A tyrosine on a loop of the target, a MutT-like protein from Sporomusaceae, is a landmark of this binding site: side chains from several helices of the starting 79-residue minibinder gather around its ring. All structures and outcomes here are computed rather than measured, with each effect resting on how a predicted interface is rated.

Target sequence: MHHNVSAGLLLYRLNTGRLELLLAHPGGPYFENKDDRYWGIPKGHLEIGETIVEGAVREFIEETGINPDLTYSIYLGSAPGKYKRILHIWAFEGNWDVSKPVQSNAFPLEWPPQSGQVRLFPEIDKIDFFSIAEANRKIEREQLVFINRLEKRLLGSNYQNQLELLPKIAHG

Starting binder sequence: MNEKSKEAIEKIEEAMEDGDDDEEIIEMLEKFIEENDDVDEEAKQMLKHIKQMHENGSHHHLYKLMDELIELLKEEFEK

Backbone model:
């Protein structure tokens, strides 16, 4: 049996010592009024000839318009999902002005249904930074594990050094 | 509570978890909707879009939409 391999990037920032995560909201008319559990880490399928991390970078840029810097990235491993999916995630520290319009690739959909009219919708219609508590509420269930893994990497690394602030990223 | 419908939905969810072929899962959804005349028009429309996306090879949010359809059916048939 073949697994459906996808890869993505989890952008995080330390805002006054508080950890915040960038999540993306799916575009299209079926999801425009959906919120909690519908946000996700920007991700997509690999193309032929890519390494897994190359696919993660390409998809992140295509979906967000953000150029990532993976110099000190953290590999958060993989997790299985429904439909034989396997998702690989790297985290990287950065920042972004989310008031900027999202620059995301588009897809066609016949809308309204049975109208014969084909409209273009963005793959991702919103991006935003969320606190850990908010991200745990916003993110789809299959991706919750990556928030936990990032927290453990950052908290475990900085626990002894940061008593009253969120942990800094420690590097091994 | 309709036990036959609940069991059918559970089998579809198992197929999604086990990673059965997309076409097989879509056929299970279609059969369920055909066998349950009181299914909301929204669910029928979602199935049409799912089938079109699959047939055209356009997989943008296909799996999210399949997940959305099964949740909608669960809400309708869990009284």
């Amino acid at each position: 049996m073949h697994h459906n391999v996808s890869a993505g990037l989890l952008l995080y920032r330390l805002n006054t010592g508080r950890l915040e995560l960038l999540l993306a909201h799916p575009g299209g008319p079926y999801f425009e009024n959906k919120d909690d559990r519908y946000w996700g880490i920007p991700k997509g399928h690999l193309e032929i000839g890519e390494t897994i991390v190359e696919g993660a970078v390409r998809e992140f840029i295509e979906e967000t318009g953000i150029n990532p810097d993976l110099t000190y990235s953290i590999y958060l491993g993989s997790a299985p999902g429904k439909y034989k999916r396997i998702l690989h995630i790297w985290a990287f520290e950065g920042n972004w002005d989310v008031s900027k319009p999202v620059q995301s690739n588009a897809f066609p959909l016949e809308w309204p249904p049975q109208s014969g009219q084909v409209r273009l919708f963005p793959e991702i219609d919103k991006i935003d930074f969320f606190s850990i508590a908010e991200a745990n509420r916003k993110i789809e269930r299959e991706q919750l594990v990556f928030i936990n893994r990032l927290e453990k990497r950052l908290l475990g690394s900085n626990y002894q050094n940061q008593l009253e602030l969120l942990p800094k990223i420690a590097h091994g | 509570m309709n036990e036959k419908s609940k069991e059918a939905i559970e089998k579809i969810e198992e197929a999604m978890e086990d990673g059965d072929d997309d076409e097989e899962i879509i056929e299970m959804l279609e059969k369920f909707i055909e066998e349950n005349d009181d299914v909301d028009e929204e669910a029928k429309q979602m199935l049409k879009h799912i089938k079109q996306m699959h047939e055209n090879g356009s997989h943008h949010h296909l799996y999210k939409l399949m997940d959305e359809l099964i949740e909608l059916l669960k809400e309708e048939f869990e009284k």

That tyrosine is Tyr83, and it meets binder residues Met16, Ile25, Tyr63, Met66 and Asp67. Elsewhere, binder helices 3 and 4 lie across the target's Tyr30, Phe31, Phe107 and Leu109. Each mutant carries several binder replacements and is compared with the working design, the best so far, which is initially the starting sequence.

With the working design as the baseline, combining p.Gly19Trp, p.His61Arg and p.Tyr63Val sharply lowers predicted affinity. In helix 4, Arg61 forms a salt bridge with target Glu123 but lacks the histidine's contacts with Pro26 and Phe31, while the short Val63 no longer reaches target Arg85. Trp19, in a binder loop, settles against Tyr83, yet the binder's Met16 loses its backbone hydrogen bond there and Ile25 loses contact. The bulky indole may be displacing its neighbours.

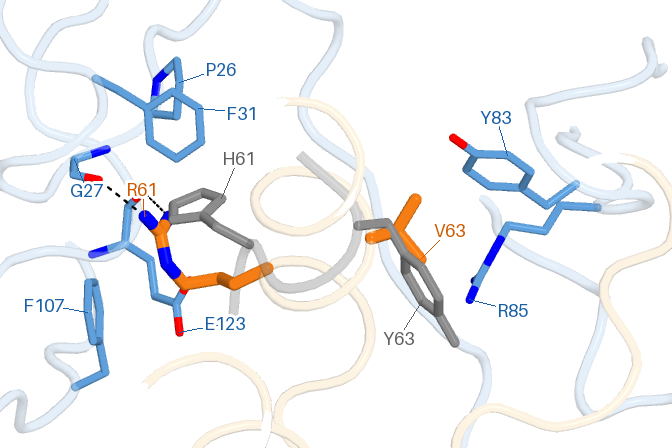
Replacements p.His61Arg and p.Tyr63Val near target Pro26, Phe31, Tyr83, Arg85 and Glu123, with old side chains gray, new ones orange and target residues blue. Only one of the repeated predictions is pictured each time, with dashes for its possible hydrogen bonds; some don't hold up in repeat predictions, and the text doesn't count them.

The mutant with p.Gly19Phe and p.Asp67Trp is expected to lose a great deal of affinity. Binder Asp67, in helix 4, pairs its negative charge with target Lys82 and hydrogen-bonds to Tyr83. Tryptophan keeps a hydrogen bond and lies against both residues, but cannot form the salt bridge. Phe19 only grazes Tyr83, and the binder again loses the Met16 backbone bond and the Ile25 contact.

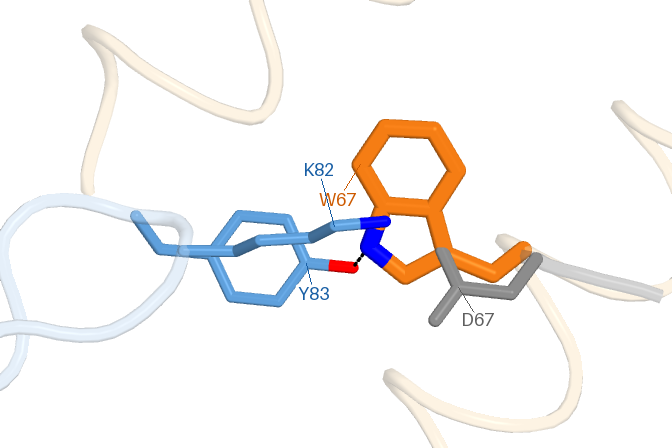
Replacement p.Asp67Trp beside target Lys82 and Tyr83.

Modelled against the target, p.Asp18Glu with p.Ile25Gln and p.Gln45Leu gives a loss in affinity. Binder position 18 remains peripheral, and Leu45 in helix 3 rests on target Pro113 just as glutamine does. Gln25 still touches Tyr83, though a polar amide may suit the ring less than isoleucine. Helix 1 also gives up the Met16 backbone bond and the contact between its Glu17 and target Lys82.

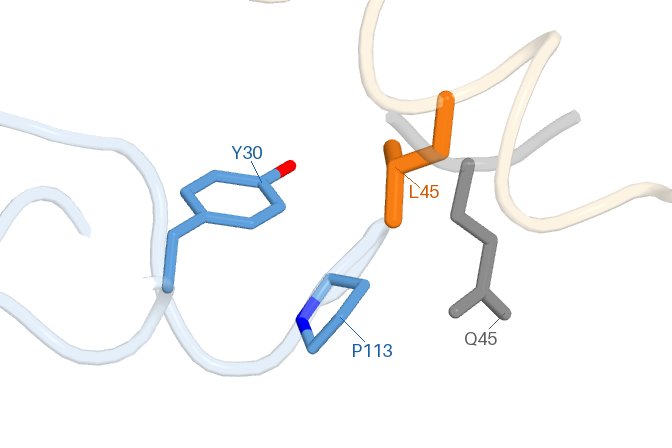
Replacement p.Gln45Leu with target Tyr30 and Pro113.

The mutant carrying p.Met16Asp and p.Leu65Phe shows greatly reduced predicted binding. In helix 4, Phe65 extends the leucine's contact with target Tyr30 to Phe31 and Leu109. In helix 1, Asp16 touches target Lys82 and Tyr83 and bonds to the latter's backbone, but the original backbone-to-backbone bond is gone. Putting a charge where methionine covers an aromatic ring may cost more than the added packing returns.

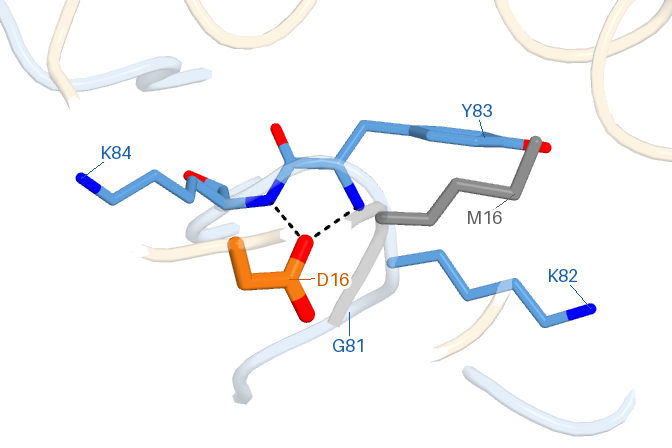
Replacement p.Met16Asp near target Lys82, Tyr83 and Lys84, with the old binder laid onto the new pose.

Relative to the working design, p.Gly19Lys together with p.Glu68Gln lowers predicted affinity. Binder Glu68, in helix 4, makes a salt bridge with target Lys34 and a hydrogen bond with Tyr38. Glutamine abandons both, turning to Phe31 and the backbone of Tyr30. Binder Lys19 makes little contact and brings a positive charge to a target loop that already has lysines, so either replacement could be responsible.

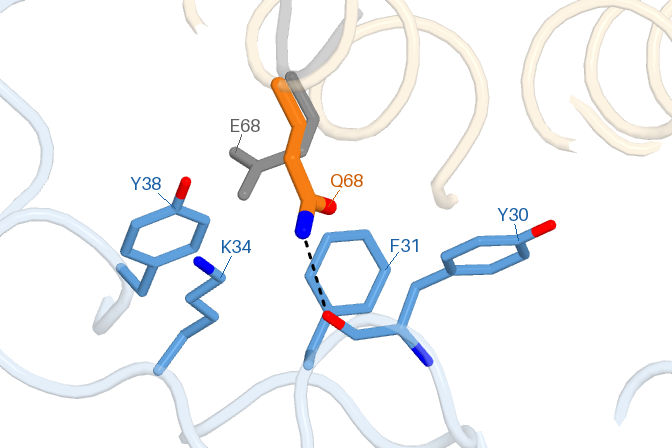
Replacement p.Glu68Gln among target Tyr30, Phe31, Lys34 and Tyr38.

The mutant with p.Met16Arg and p.Tyr63Phe is predicted to lose affinity. Without its hydroxyl, the ring at binder position 63 stays on target Arg85 but leaves Tyr83. Arg16 hydrogen-bonds to Tyr83, though no longer backbone to backbone, and binder Glu17 and Ile25 slip off the same loop. A looser fit around that loop is a plausible cause.

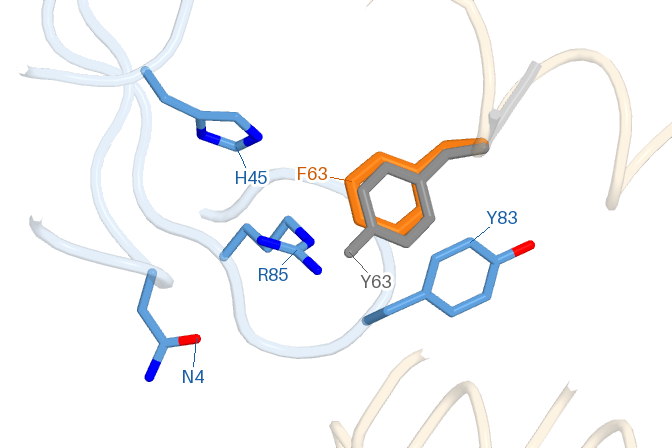
Replacement p.Tyr63Phe with target His45, Tyr83 and Arg85.

Assessed against the target, p.Glu17Arg with p.Asp67Trp brings a large loss in computed affinity. Both replacements remove an acidic side chain from beside target Lys82. Arg17 drifts away from the lysine, and Trp67 holds on to Tyr83 alone. This positively charged loop seems to prefer acidic partners.

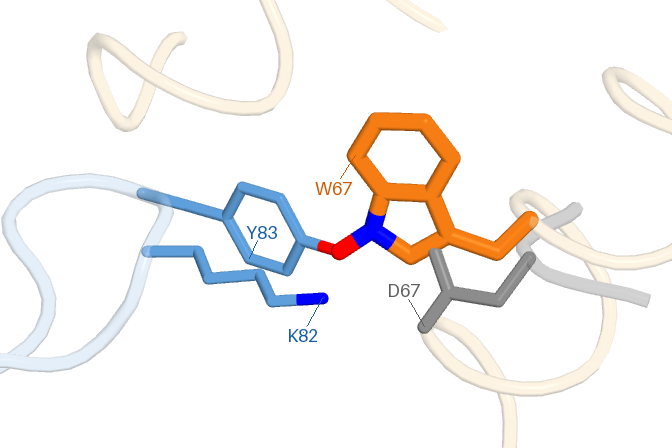
Replacement p.Asp67Trp next to target Lys82 and Tyr83.

The mutant combining p.Met16Lys, p.Leu65Phe and p.Met66Leu shows reduced binding in the prediction. Leu66 preserves the contact with target Tyr83, and Phe65 again spreads over Tyr30, Phe31 and Leu109. Lys16 retains the backbone bond but sits close to target Lys82, while binder Lys64 approaches target Lys43. Repulsion between these like charges may outweigh the extra packing.

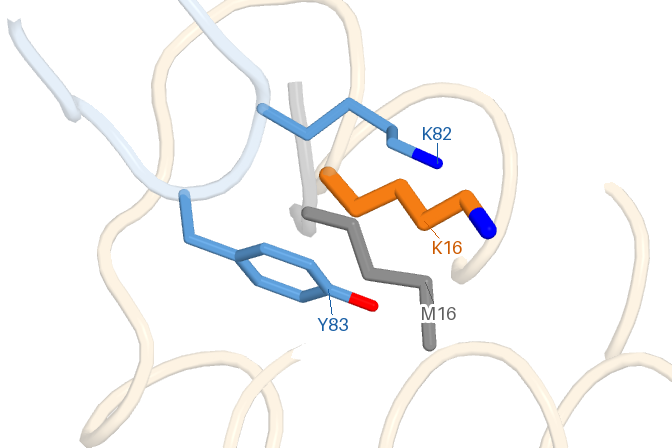
Replacement p.Met16Lys beside target Lys82 and Tyr83.

Against the working design, p.Leu65Phe plus p.Asp67Asn markedly lowers predicted affinity. The binder cannot be placed reliably, so the new contacts are unknown. Asparagine is about the size of aspartate but uncharged, which rules out the salt bridge to target Lys82. Because Phe65 allows a defined complex in earlier mutants, suspicion falls on position 67 or on the combination.

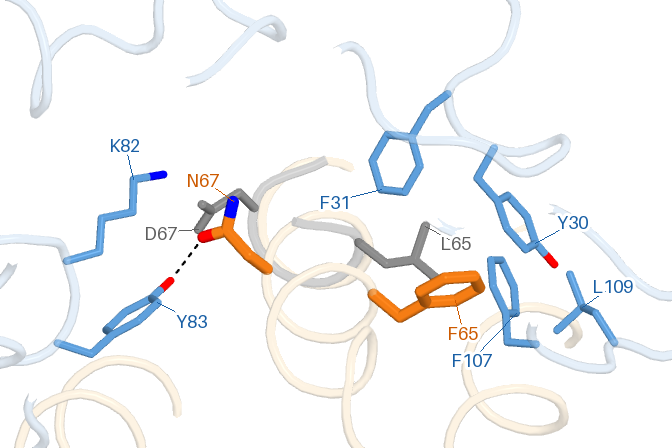
Replacements p.Leu65Phe and p.Asp67Asn with target Tyr30, Phe31, Lys82 and Tyr83.

The mutant with p.Met46Gln, p.Leu65Ala and p.Asp67Thr is expected to lose much of its affinity. Again the predicted arrangement is too uncertain to read. In the working design, Met46 of helix 3 and Leu65 both cover target Tyr30. Making one polar and shortening the other, while also removing the charge facing Lys82, probably weakens separate parts of the interface at once.

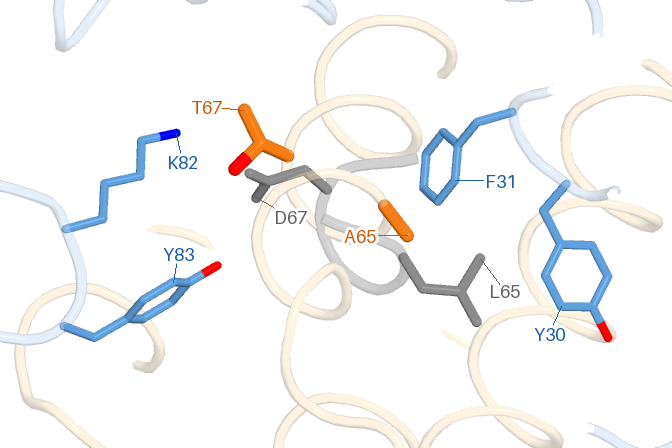
Replacements p.Asp67Thr and p.Leu65Ala with target Tyr30, Phe31, Lys82 and Tyr83.

Modelled against the target, p.Gln45Asp with p.Met53Phe and p.Ser58Asn gives a gain in affinity. In helix 3, Met53 hardly reaches target Leu109, whereas phenylalanine lies against both Leu109 and Phe107, a natural setting for a rigid, nonpolar ring. Asp45 stays on target Pro113 and adds a hydrogen bond to Gln114, and Asn58, in a binder loop, merely brushes Phe107. Binder His61 gains a hydrogen bond to target Glu123 as binder His60 withdraws. The ring is an attractive explanation, but its share cannot be separated. All three replacements enter the working design.

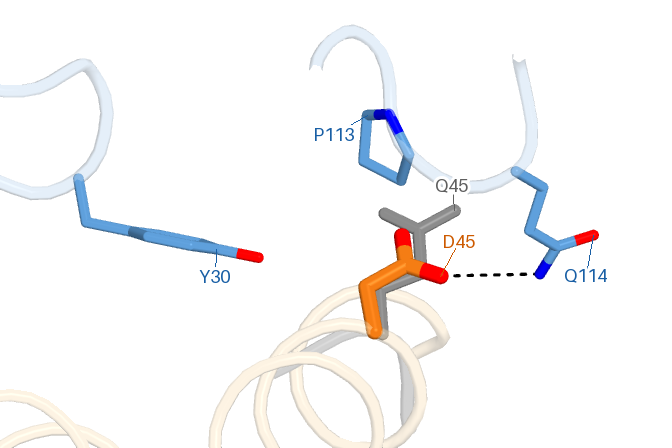
Replacement p.Gln45Asp with target Tyr30, Pro113 and Gln114.

The mutant carrying p.Glu17Ala, p.Glu42Leu and p.Asp67Thr shows weaker predicted binding. Thr67 keeps a hydrogen bond to target Tyr83 but neither packs against it nor pairs with Lys82, and Ala17 also leaves that lysine. Leu42, in helix 3, is as marginal to target Tyr30 as the glutamate it replaces, so it appears to offer little in return.

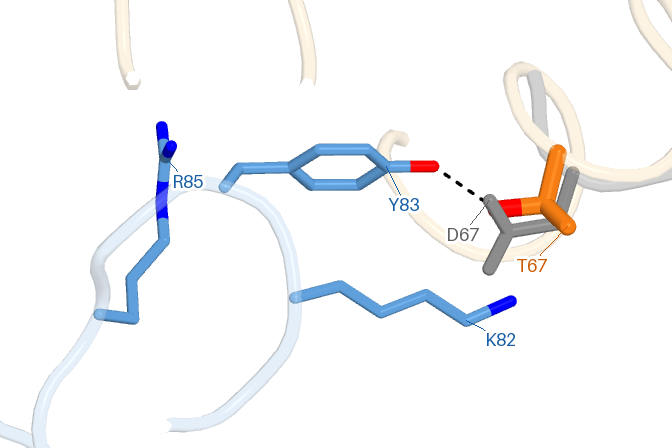
Replacement p.Asp67Thr near target Lys82, Tyr83 and Arg85.

With the working design as the baseline, the set p.Asn58Lys, p.Lys64Met and p.Asp67Thr lowers predicted affinity. Lys58 gains a salt bridge to target Glu123 and a contact with Phe107, although binder His61 loses its hydrogen bond to that glutamate. Met64, in helix 4, adds target Tyr38 to the existing Pro26 and Phe31 contacts. These gains apparently fail to offset losses at the target's Lys82–Tyr83 loop, where Thr67 keeps only its hydrogen bond and binder Glu17 and Ile25 fall away.

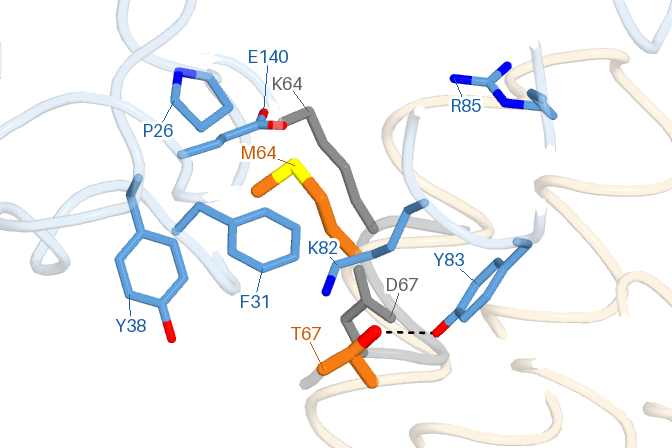
Replacements p.Lys64Met and p.Asp67Thr with target Pro26, Phe31, Tyr38, Lys82 and Tyr83.

The mutant with p.Ile25Pro and p.Leu65Phe is predicted to lose affinity. Proline lacks the backbone NH that a helix uses for hydrogen bonding and may distort helix 2. It makes no lasting contact with the target, and binder Asp67 also stops packing against Tyr83. Phe65 makes its familiar wider contacts, but since it always arrives with other replacements, its own effect remains unknown.

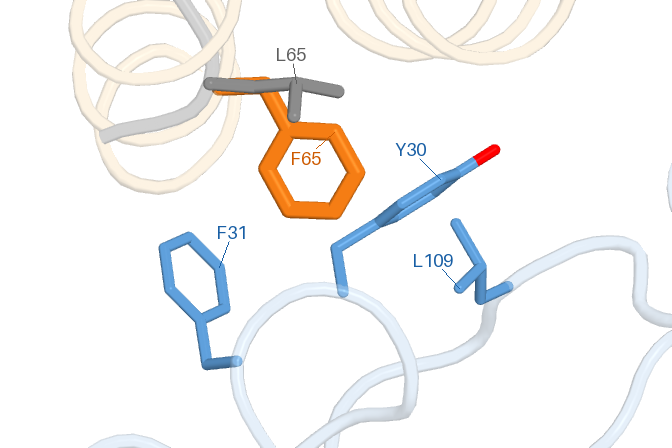
Replacement p.Leu65Phe among target Tyr30, Phe31 and Leu109.

Assessed against the target, p.His61Gln with p.Glu68Leu brings a gain in computed affinity. Gln61 preserves the contact with target Phe107 and a hydrogen bond to Glu123. Leu68 gives up the glutamate's salt bridge and hydrogen bond, and instead nestles among target Tyr30, Phe31, Lys34 and Tyr38, while binder Glu42 closes onto Tyr30. The earlier Gln68 loses the same bonds but is polar, which suggests that this aromatic patch repays the loss when offered a hydrophobic side chain. Neither replacement is tested alone, and both join the working design.

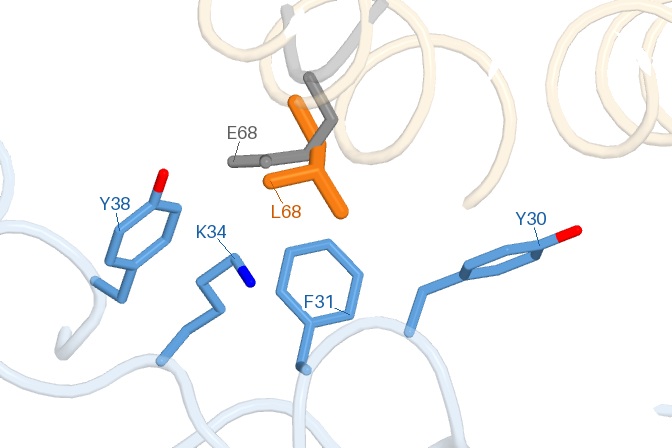
Replacement p.Glu68Leu among target Tyr30, Phe31, Lys34 and Tyr38.

The mutant combining p.Gln52Tyr, p.His59Tyr and p.Leu65Ala shows reduced binding in the model. In helix 3, Tyr52 trades a hydrogen bond with target Glu110 for contact with Leu109. Tyr59, in helix 4, remains at the fringe near target His45. Ala65 is too short to reach Tyr30, and probably leaves a gap in the hydrophobic packing.

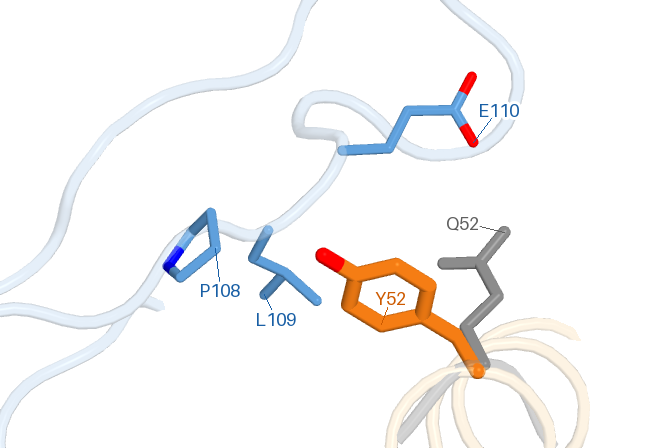
Replacement p.Gln52Tyr beside target Pro108, Leu109 and Glu110.

Compared with the working design, p.Met66Ile together with p.Asp67Glu lowers predicted affinity. The branched Ile66 loses target Tyr83. Glu67 keeps the negative charge, but the longer side chain pairs with target Arg85 instead of Lys82 and drops the hydrogen bond to Tyr83. The Met16 backbone bond and the Glu17 and Ile25 contacts vanish from the binder too, suggesting that reach matters here as well as charge.

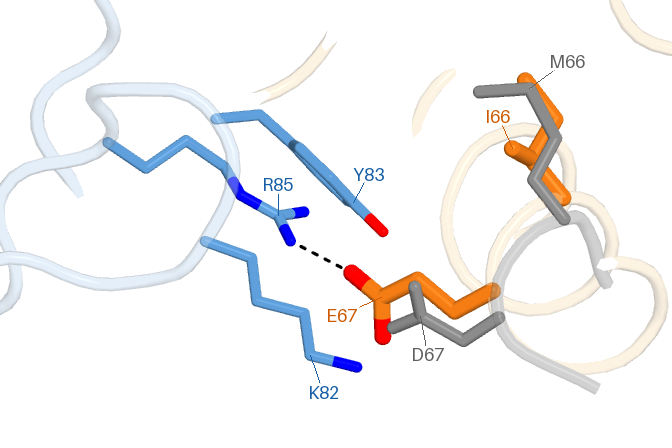
Replacements p.Asp67Glu and p.Met66Ile with target Lys82, Tyr83 and Arg85.

The best design overall carries p.Gln45Asp, p.Met53Phe, p.Ser58Asn, p.His61Gln and p.Glu68Leu. Its predicted affinity is far better than that of the start, and its interface is modelled with confidence.

Final binder sequence: MNEKSKEAIEKIEEAMEDGDDDEEIIEMLEKFIEENDDVDEEAKDMLKHIKQFHENGNHHQLYKLMDLLIELLKEEFEK

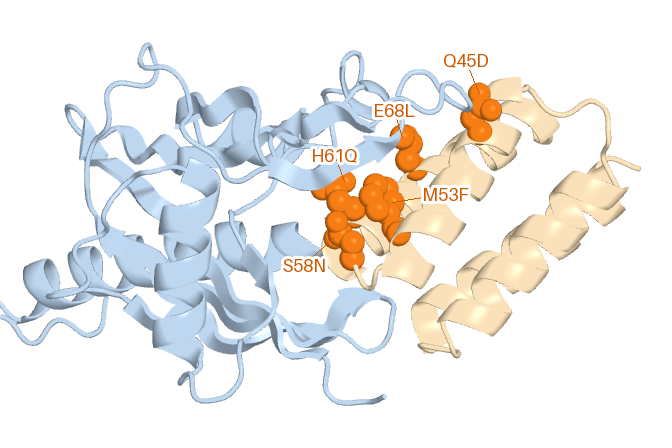
The final complex, with the target pale blue, the binder pale orange and side chains that differ from the start as orange spheres.

The predictions favor a binder that keeps target Tyr83 enclosed, using hydrophobic Met16, Ile25 and Met66, aromatic Tyr63, and the short, acidic Asp67, which also pairs with target Lys82. Every mutant that replaces Asp67 fares worse, although each has other changes too. Around the target's Tyr30, Phe31 and Tyr38, they favor nonpolar cover from Met46, Leu65 and Leu68, with Phe53 against target Phe107 and Leu109. Binder His49, never varied, hydrogen-bonds to target Tyr30 and the Glu110 backbone, while the polar Gln52 and Gln61 serve target Glu110 and Glu123.

The same predictions argue against a charge at binder position 16, removing the acid at 17, large side chains at 19, proline or glutamine at 25, and shrinking position 65. Added contacts elsewhere do not rescue the mutants that loosen the fit around the target's Lys82–Tyr83 loop.